Engineer: The target is a phage adaptor protein from Sphingomonas, with this sequence: MAVALDLGSYSDISDYSSLVEKAKLWLDRGSELDTLIPTFIANTEGHLNRVLRTPEMEAFAPMTAVAGSFTLPADCIQVRSLTVAGQPLAASSPVDLATRYYGRNNAYVTGCPAAYAISGRQVQVAPVSDGQIALSYWQRIPALTVNQPSNWLLDNHADIYLFGTLFHANTYIVDTDAAAGWSTLFDAAVGTLQDAGQRARYGGPIVARSGVRPVYGVRC

The starting minibinder is: SRGLRIVYEPVRYYVDRGEGDLFQLYTYQVALRTLAQTGDEEYRRKGRELLERAERLIERRESQ

Predicted complex (target, then binder):
């Protein structure tokens, strides 16, 4: 194939439709893959949600529990922390939480919350209190679709979307050389974004990085 | 091979024109470092040469 690689118009990618059209141009396979391009974009987002943890993905929500239990927000991909009355809760496993706090009356004990465990999308806090739980979490990148045509990642890093889409498309048609090329560009762009995000986090206040965590007073 | 060309040609396009923001240039720097270590002698040489030019462009952008 002798088609010139002109990527100098990444600024031409401003929304879902323009991403799709640019991907079709670079694939140079006519309409052969048109119905699959949305799947390639979704696969790219799946990969990104697994590997990216940037400041734009940080979220906070107040949560109300019933008997210490609540369902994670639909857009939560990973919990960062849980806090009750200014006291951070320790992460635990469901078995360990139950062993320590589940009583013979078939309920978790009541008291100052100390720990939490996650099973699927359900969180259990123990001991149980009626206080509000502050959830800090990593939220999912908003999916690109015809009905949601842009997001912060496309607005700022359209090349990540393009490279990922082309990687998945070439993997699908078993063009191993092309897929390797697009994978190299994709991995480089993701790495650059993660490196920029890492620098932003280190630029904040220096708190407890020396290995001693602050101890808050008990406030049950 | 086509994969090596796919890495090389977009980066050459931007570097030759002096275009691209710092994010794009850092992305290409990482990709060119990979290319400069490829087993293909032609693209290893091309990658090393282009990496030098990309790094000069990055230095200029960072001084703005």
């Amino acid at each position: 194939m002798a088609v010139a690689l002109d990527l100098g118009s990444y600024s031409d990618i401003s929304d879902y439709s323009s991403l799709v059209e640019k991907a079709k141009l670079w694939l140079d396979r006519g309409s052969e893959l048109d119905t699959l391009i949305p799947t390639f974009i979704a696969n790219t987002e799946g990969h990104l949600n697994r590997v990216l943890r940037t400041p734009e993905m940080e979220a906070f929500a107040p949560m109300t529990a019933v008997a210490g239990s609540f369902t994670l927000p639909a857009d939560c991909i990973q919990v960062r922390s849980l806090t009750v009355a200014g006291q951070p809760l320790a992460a635990s496993s469901p078995v360990d939480l139950a062993t320590r706090y589940y009583g013979r009356n078939n309920a978790y004990v009541t008291g100052c919350p100390a720990a939490y465990a996650i099973s699927g999308r359900q969180v259990q806090v123990a001991p149980v209190s009626d206080g509000q739980i502050a959830l800090s979490y990593w939220q999912r990148i908003p999916a690109l679709t015809v009905n949601q045509p842009s997001n912060w990642l496309l607005d700022n890093h359209a090349d990540i979307y393009l490279f990922g889409t082309l990687f998945h498309a070439n993997t699908y048609i078993v063009d191993t050389d092309a897929a390797a090329g697009w994978s190299t560009l994709f991995d480089a762009a993701v790495g650059t974004l993660q490196d920029a995000g890492q620098r932003a986090r280190y630029g904040g206040p220096i708190v407890a990085r020396s290995g001693v965590r602050p101890v808050y007073g008990v406030r049950c | 091979s086509r994969g090596l060309r796919i890495v090389y040609e977009p980066v050459r396009y931007y570097v030759d024109r002096g275009e691209g923001d710092l994010f794009q240039l850092y992305t290409y720097q990482v990709a060119l470092r990979t290319l400069a270590q490829t087993g293909d002698e032609e693209y290893r040489r091309k990658g090393r040469e282009l990496l030098e030019r990309a790094e000069r462009l990055i230095e200029r952008r960072e001084s703005q």

Analyst: All structures here are computer models, and their binding outcomes are predicted rather than measured.

Engineer: Does swapping in Phe23Asn and Gln24Asn, in the binder's second helix, strengthen its hold on the target?

Analyst: No, predicted binding gets far weaker. Phe23 rests against target His157, Ile160, Ala189, Thr192 and Leu193, while Gln24 grazes target Asp159. The variant cannot be placed reliably, so its contacts are unknown and neither swap can be blamed alone. The starting design remains the incumbent, the best so far.

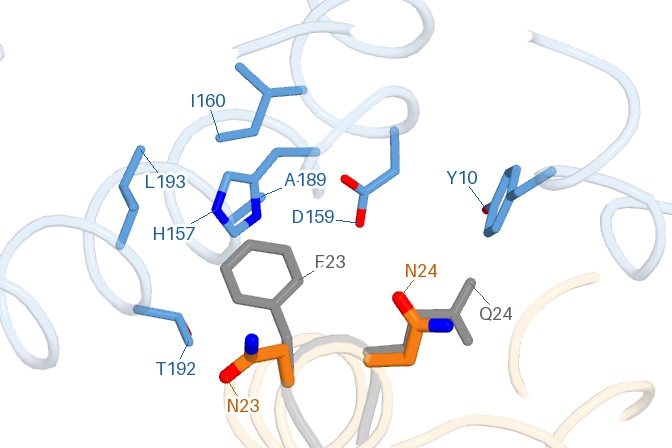
Phe23Asn and Gln24Asn are overlaid on the earlier pose, with old side chains gray, new ones orange, and target residues including His157, Asp159 and Thr192 blue. These views use one predicted model apiece and draw its polar contacts as dashes; some don't hold up in repeat predictions, and the text doesn't count them.

Engineer: Is the binder improved by Phe23His with Thr27Leu?

Analyst: It appears not; modelled binding worsens sharply, with no dependable pose. Thr27, one turn along from Phe23, lies against target Ala188 and Ala189. Leucine may be too bulky for that close approach, though the more polar ring at position 23 could also matter.

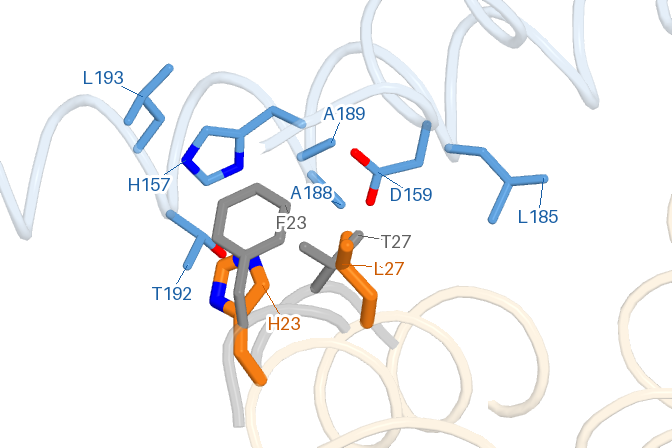
Phe23His and Thr27Leu are shown with target His157, Ala188, Ala189 and Thr192.

Engineer: Does the variant with Arg5Lys and Glu9Ser, in the first helix, bind more tightly than the incumbent?

Analyst: No; binding is expected to be much weaker. Arg5 only brushes target Val3, and Glu9 leans on target Leu5. Serine has less reach than glutamate and favors helices less, but with the variant's placement uncertain, these modest contacts don't explain so large a drop.

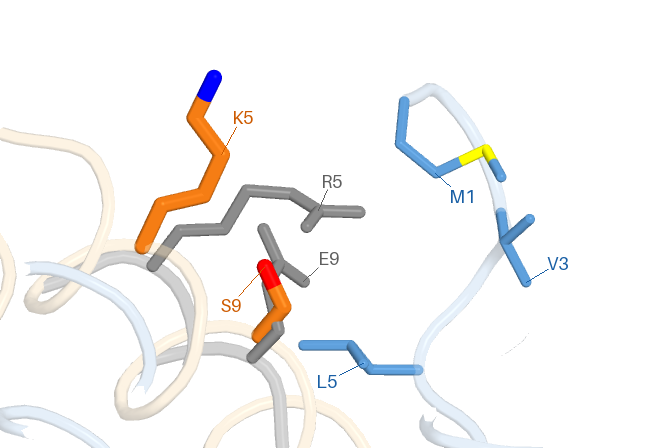
Arg5Lys and Glu9Ser are superimposed on the earlier pose beside target Met1, Val3 and Leu5.

Engineer: Is Tyr13Phe with Gln24Met a gain, a loss or neutral for binding?

Analyst: A large predicted loss. Binder Tyr13 sits against target Gly8, and Gln24 just reaches target Asp159. The swaps remove a hydroxyl and an amide, yet neither makes a modelled hydrogen bond to the target. No trustworthy pose emerges, and the cause stays unclear.

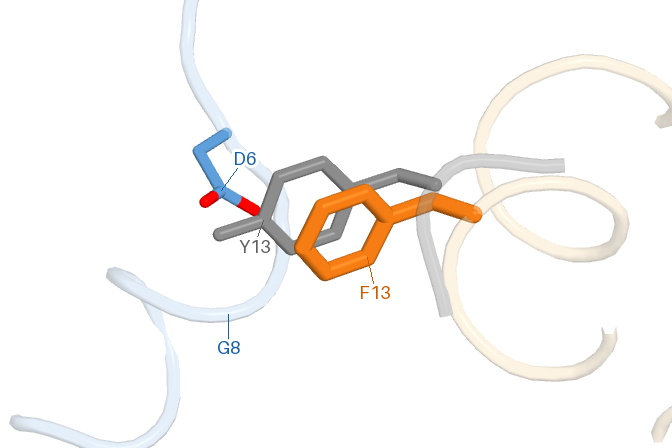
Tyr13Phe is shown with target Asp6 and Gly8.

Engineer: Are Tyr26Glu and Ala31Gly, both in the second helix, harmful or helpful?

Analyst: Very harmful, by the prediction. Glu26 skims target Thr192 as the tyrosine does. Ala31 lightly meets target Thr184, Leu185 and Ala188, and glycine loses the touch on Leu185. With so little contact changing, I suspect glycine loosens the helix or the added charge is unwelcome.

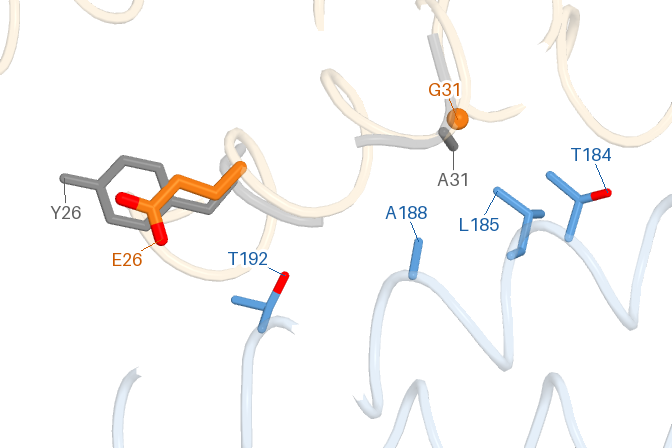
Ala31Gly and Tyr26Glu appear with target Thr184, Leu185, Ala188 and Thr192.

Engineer: Would Arg5Val with Ile6Leu count as affinity maturation?

Analyst: No, it badly erodes computed affinity and leaves the pose unresolved. Binder Ile6 nestles against target Ala178, Gly181 and Trp182. Leucine is similarly hydrophobic but branches differently, so shape may matter here. Losing Arg5, near target Val3, could contribute too.

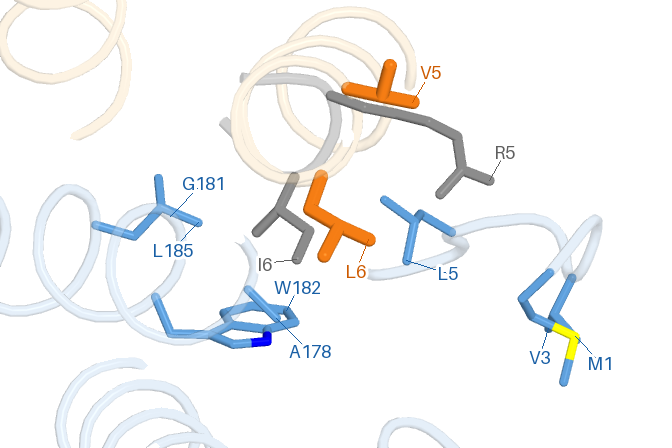
Ile6Leu and Arg5Val are laid onto the earlier pose near target Val3, Ala178 and Trp182.

Engineer: Do Gly3His and Ala31Val strengthen the binder's grip?

Analyst: No, the predicted grip is far weaker, with no settled placement. Binder Gly3 lies just within reach of target Asp177, Ala178 and Gly181, and Ala31 grazes the same target helix farther along. Both swaps add bulk, which may prop the helices apart.

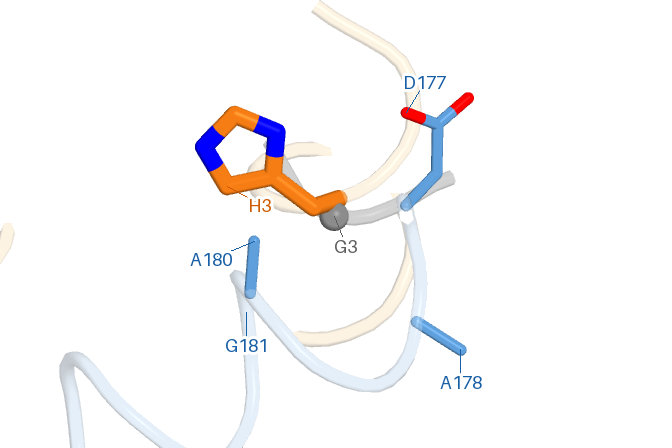
Gly3His is shown with target Asp177, Ala178, Ala180 and Gly181.

Engineer: Is the design improved by Tyr13His and Phe23Pro?

Analyst: It appears not; expected binding falls steeply, and the new contacts can't be assigned. The original rings lie on target Gly8 and the patch around target Ile160, respectively. Proline lacks a backbone amide hydrogen and could distort the second helix, though this step doesn't separate it from the histidine.

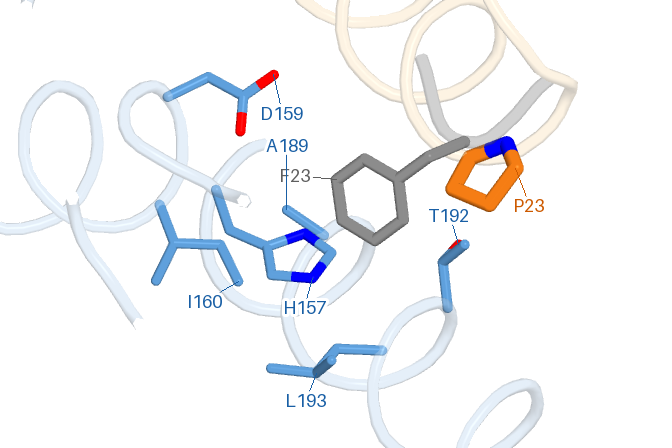
Phe23Pro appears with target His157, Ile160, Ala189 and Leu193.

Engineer: Does the Ile6Phe and Tyr13His variant bind more tightly than the incumbent?

Analyst: No; modelled binding is far weaker, and the pose is uncertain. A rigid ring may not fit where Ile6 meets target Gly181 and Trp182. However, Tyr13His, beside target Gly8, also features in the previous loss and may share responsibility.

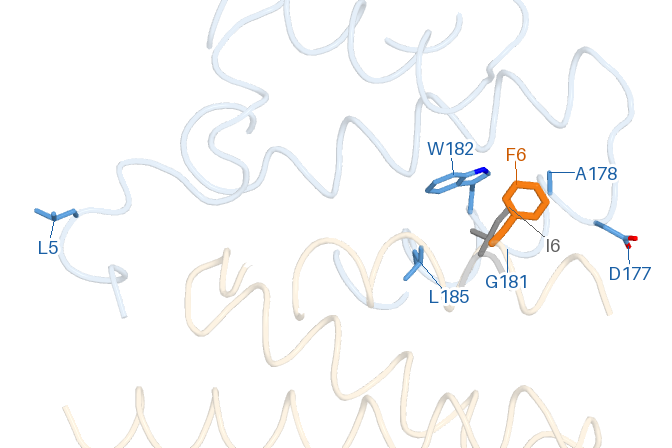
Ile6Phe is shown with target Ala178, Gly181 and Trp182.

Engineer: Label Arg5Lys with Ile6Met as gain, loss or neutral.

Analyst: A heavy computed loss, without a credible pose. Lysine keeps the positive charge at position 5, and methionine keeps position 6 hydrophobic. Isoleucine's compact branching may suit the surface by target Trp182 better than a flexible chain, although Arg5Lys is not ruled out.

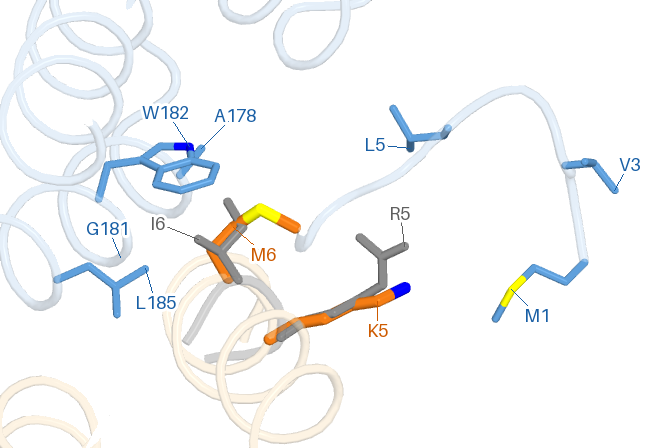
Ile6Met and Arg5Lys appear with target Val3, Ala178 and Trp182.

Engineer: Is Val11Ala with Phe23Asn harmful or helpful?

Analyst: Helpful, according to the prediction, so both swaps enter the incumbent. Asn23 retains only target Thr192 from phenylalanine's broad patch, and neither valine nor alanine at binder position 11 steadily touches the target. The contacts therefore don't explain the gain, though alanine may stabilize the first helix. Phe23Asn also appears in the first step's large loss, so the accompanying swap matters, and the ring is dispensable in this setting.

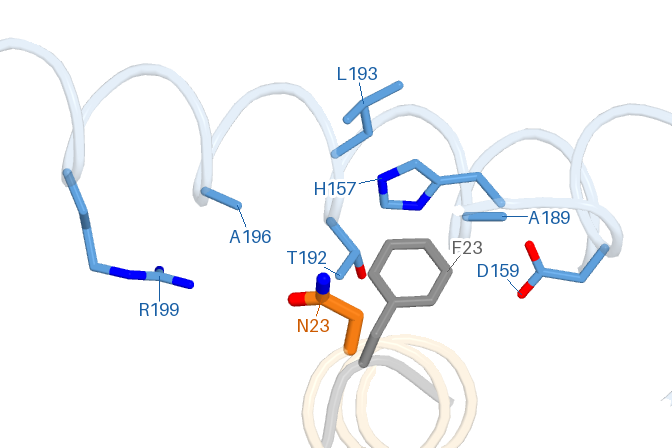
Phe23Asn is shown with target His157, Thr192, Ala196 and Arg199.

Engineer: Would Pro10Ile with Tyr14Ser, in the first helix, mature affinity?

Analyst: Yes, predicted affinity rises, and this becomes the incumbent. Going into this step, binder Pro10 rests on target Leu5. Ile10 instead reaches a hydrophobic cluster of target Trp26, Phe163, Trp182 and Leu185. Ser14 gives up tyrosine's contact with target Tyr10, and binder Ile6 comes off target Gly181. Covering the cluster and removing a proline from the helix plausibly outweigh those losses, but neither swap is tested alone.

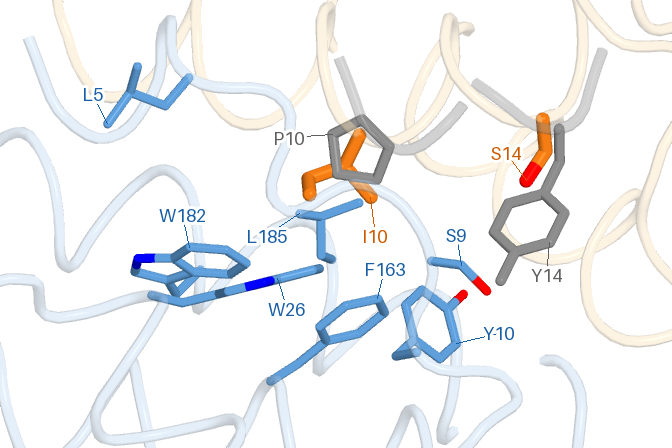
Pro10Ile and Tyr14Ser appear with target Tyr10, Trp26, Phe163, Trp182 and Leu185.

Engineer: Do Ile10Lys and Thr27Leu strengthen the hold on the target?

Analyst: No, computed binding gets much weaker, and no clear pose remains. Lysine would bring a charge into that hydrophobic cluster, where burial is costly. The incumbent's Thr27 sits against target Ala188 and Ala189 and hydrogen-bonds with target Thr192, including through backbone. Leucine adds bulk and lacks the hydroxyl, so either swap could be responsible.

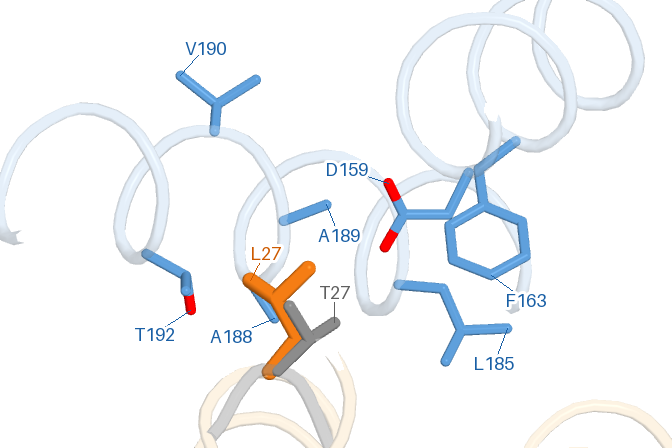
Thr27Leu is overlaid on the earlier pose beside target Ala188, Ala189 and Thr192.

Engineer: Is the binder improved by Arg2Lys and Gly3Leu?

Analyst: It appears not; predicted binding worsens greatly, leaving its placement in doubt. Arg2 forms a salt bridge with target Asp175, and both Arg2 and Gly3 make backbone hydrogen bonds to target Asp177. Lysine keeps the charge but has less reach, while leucine may crowd the backbone's close approach.

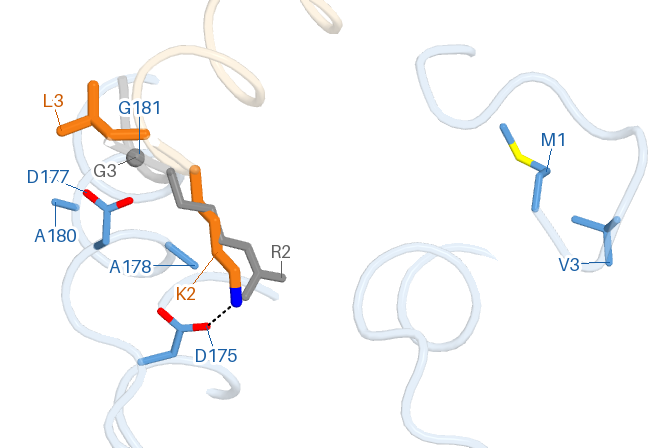
Arg2Lys and Gly3Leu are shown with target Asp175, Asp177 and Ala178.

Engineer: Does the variant with Arg17Gln and Ala31Phe bind more tightly than the incumbent?

Analyst: No; it is modelled as far weaker. Binder position 17 has no lasting target contact either way. Phe31 presses on target Gly181 and Leu185, and the pose shifts. Binder Ser1 and Gly3 now hydrogen-bond to target Asp175, and binder Leu4 meets target Asp177, but Arg2's salt bridge and the backbone bonds to Asp177 disappear. The ring seems to lever the binder out of a better arrangement.

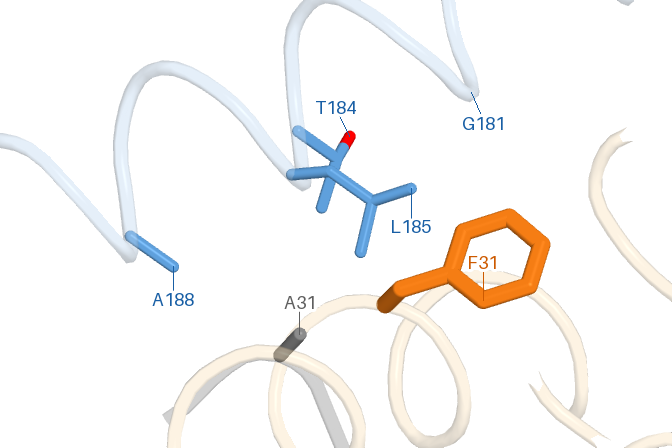
Ala31Phe appears with target Gly181, Thr184, Leu185 and Ala188.

Engineer: Is Ile6Trp with Tyr26Trp a gain, a loss or neutral?

Analyst: A large predicted loss, with no reliable pose. The incumbent's Ile6 fits against target Val3, Ala178 and Trp182, where tryptophan is probably too big. Binder Tyr26 only skims target Thr192, but enlarging it may also cost something.

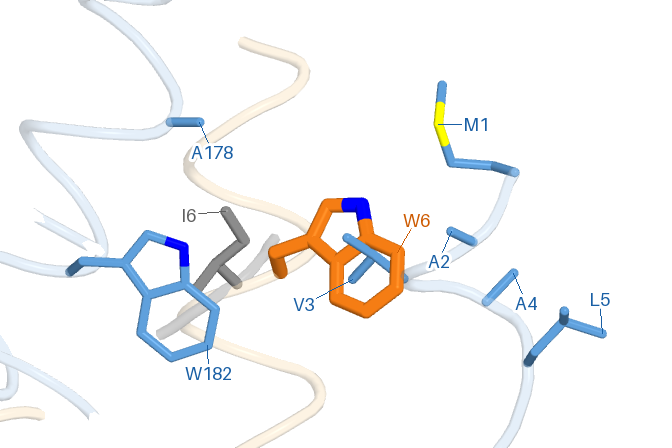
Ile6Trp is superimposed on the earlier pose near target Val3, Ala178 and Trp182.

Engineer: Which design is best overall?

Analyst: The one carrying Pro10Ile, Val11Ala, Tyr14Ser and Phe23Asn. Its interface is confidently modelled, and it is predicted to bind far better than the start. Its sequence is: SRGLRIVYEIARYSVDRGEGDLNQLYTYQVALRTLAQTGDEEYRRKGRELLERAERLIERRESQ

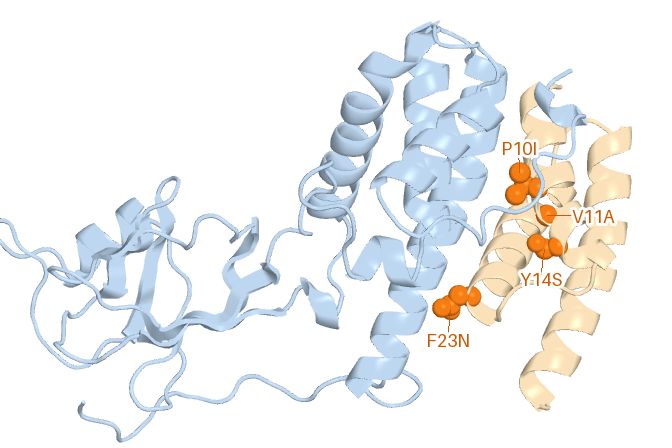
The whole final complex shows the target in pale blue and the binder in pale orange, with side chains that differ from the start as orange spheres.

Engineer: What does this target want from a binder?

Analyst: The predictions favor a hydrophobic face on the binder's first helix: Ile10 against target Trp26, Phe163, Trp182 and Leu185, Ile6 against target Val3, Ala178 and Trp182, and Val7 against target Gly181 and Thr184. Flanking it, binder Arg2 and Gly3 make polar links to target Asp175 and Asp177, and binder Tyr13 covers target Gly8 and Ser9.

On the second helix they favor compact side chains, with Thr27, Val30, Ala31 and Thr34 along the target helix from Thr184 to Thr192, and Thr27 supplying hydrogen bonds. Binder positions 14 and 23 can do without aromatic rings, given suitable accompanying swaps.

They disfavor extra bulk at binder positions 3, 27 and 31, glycine at 31, reshaping Ile6, and a positive charge at 10. Every step pairs two swaps, so these preferences for individual positions remain inferences.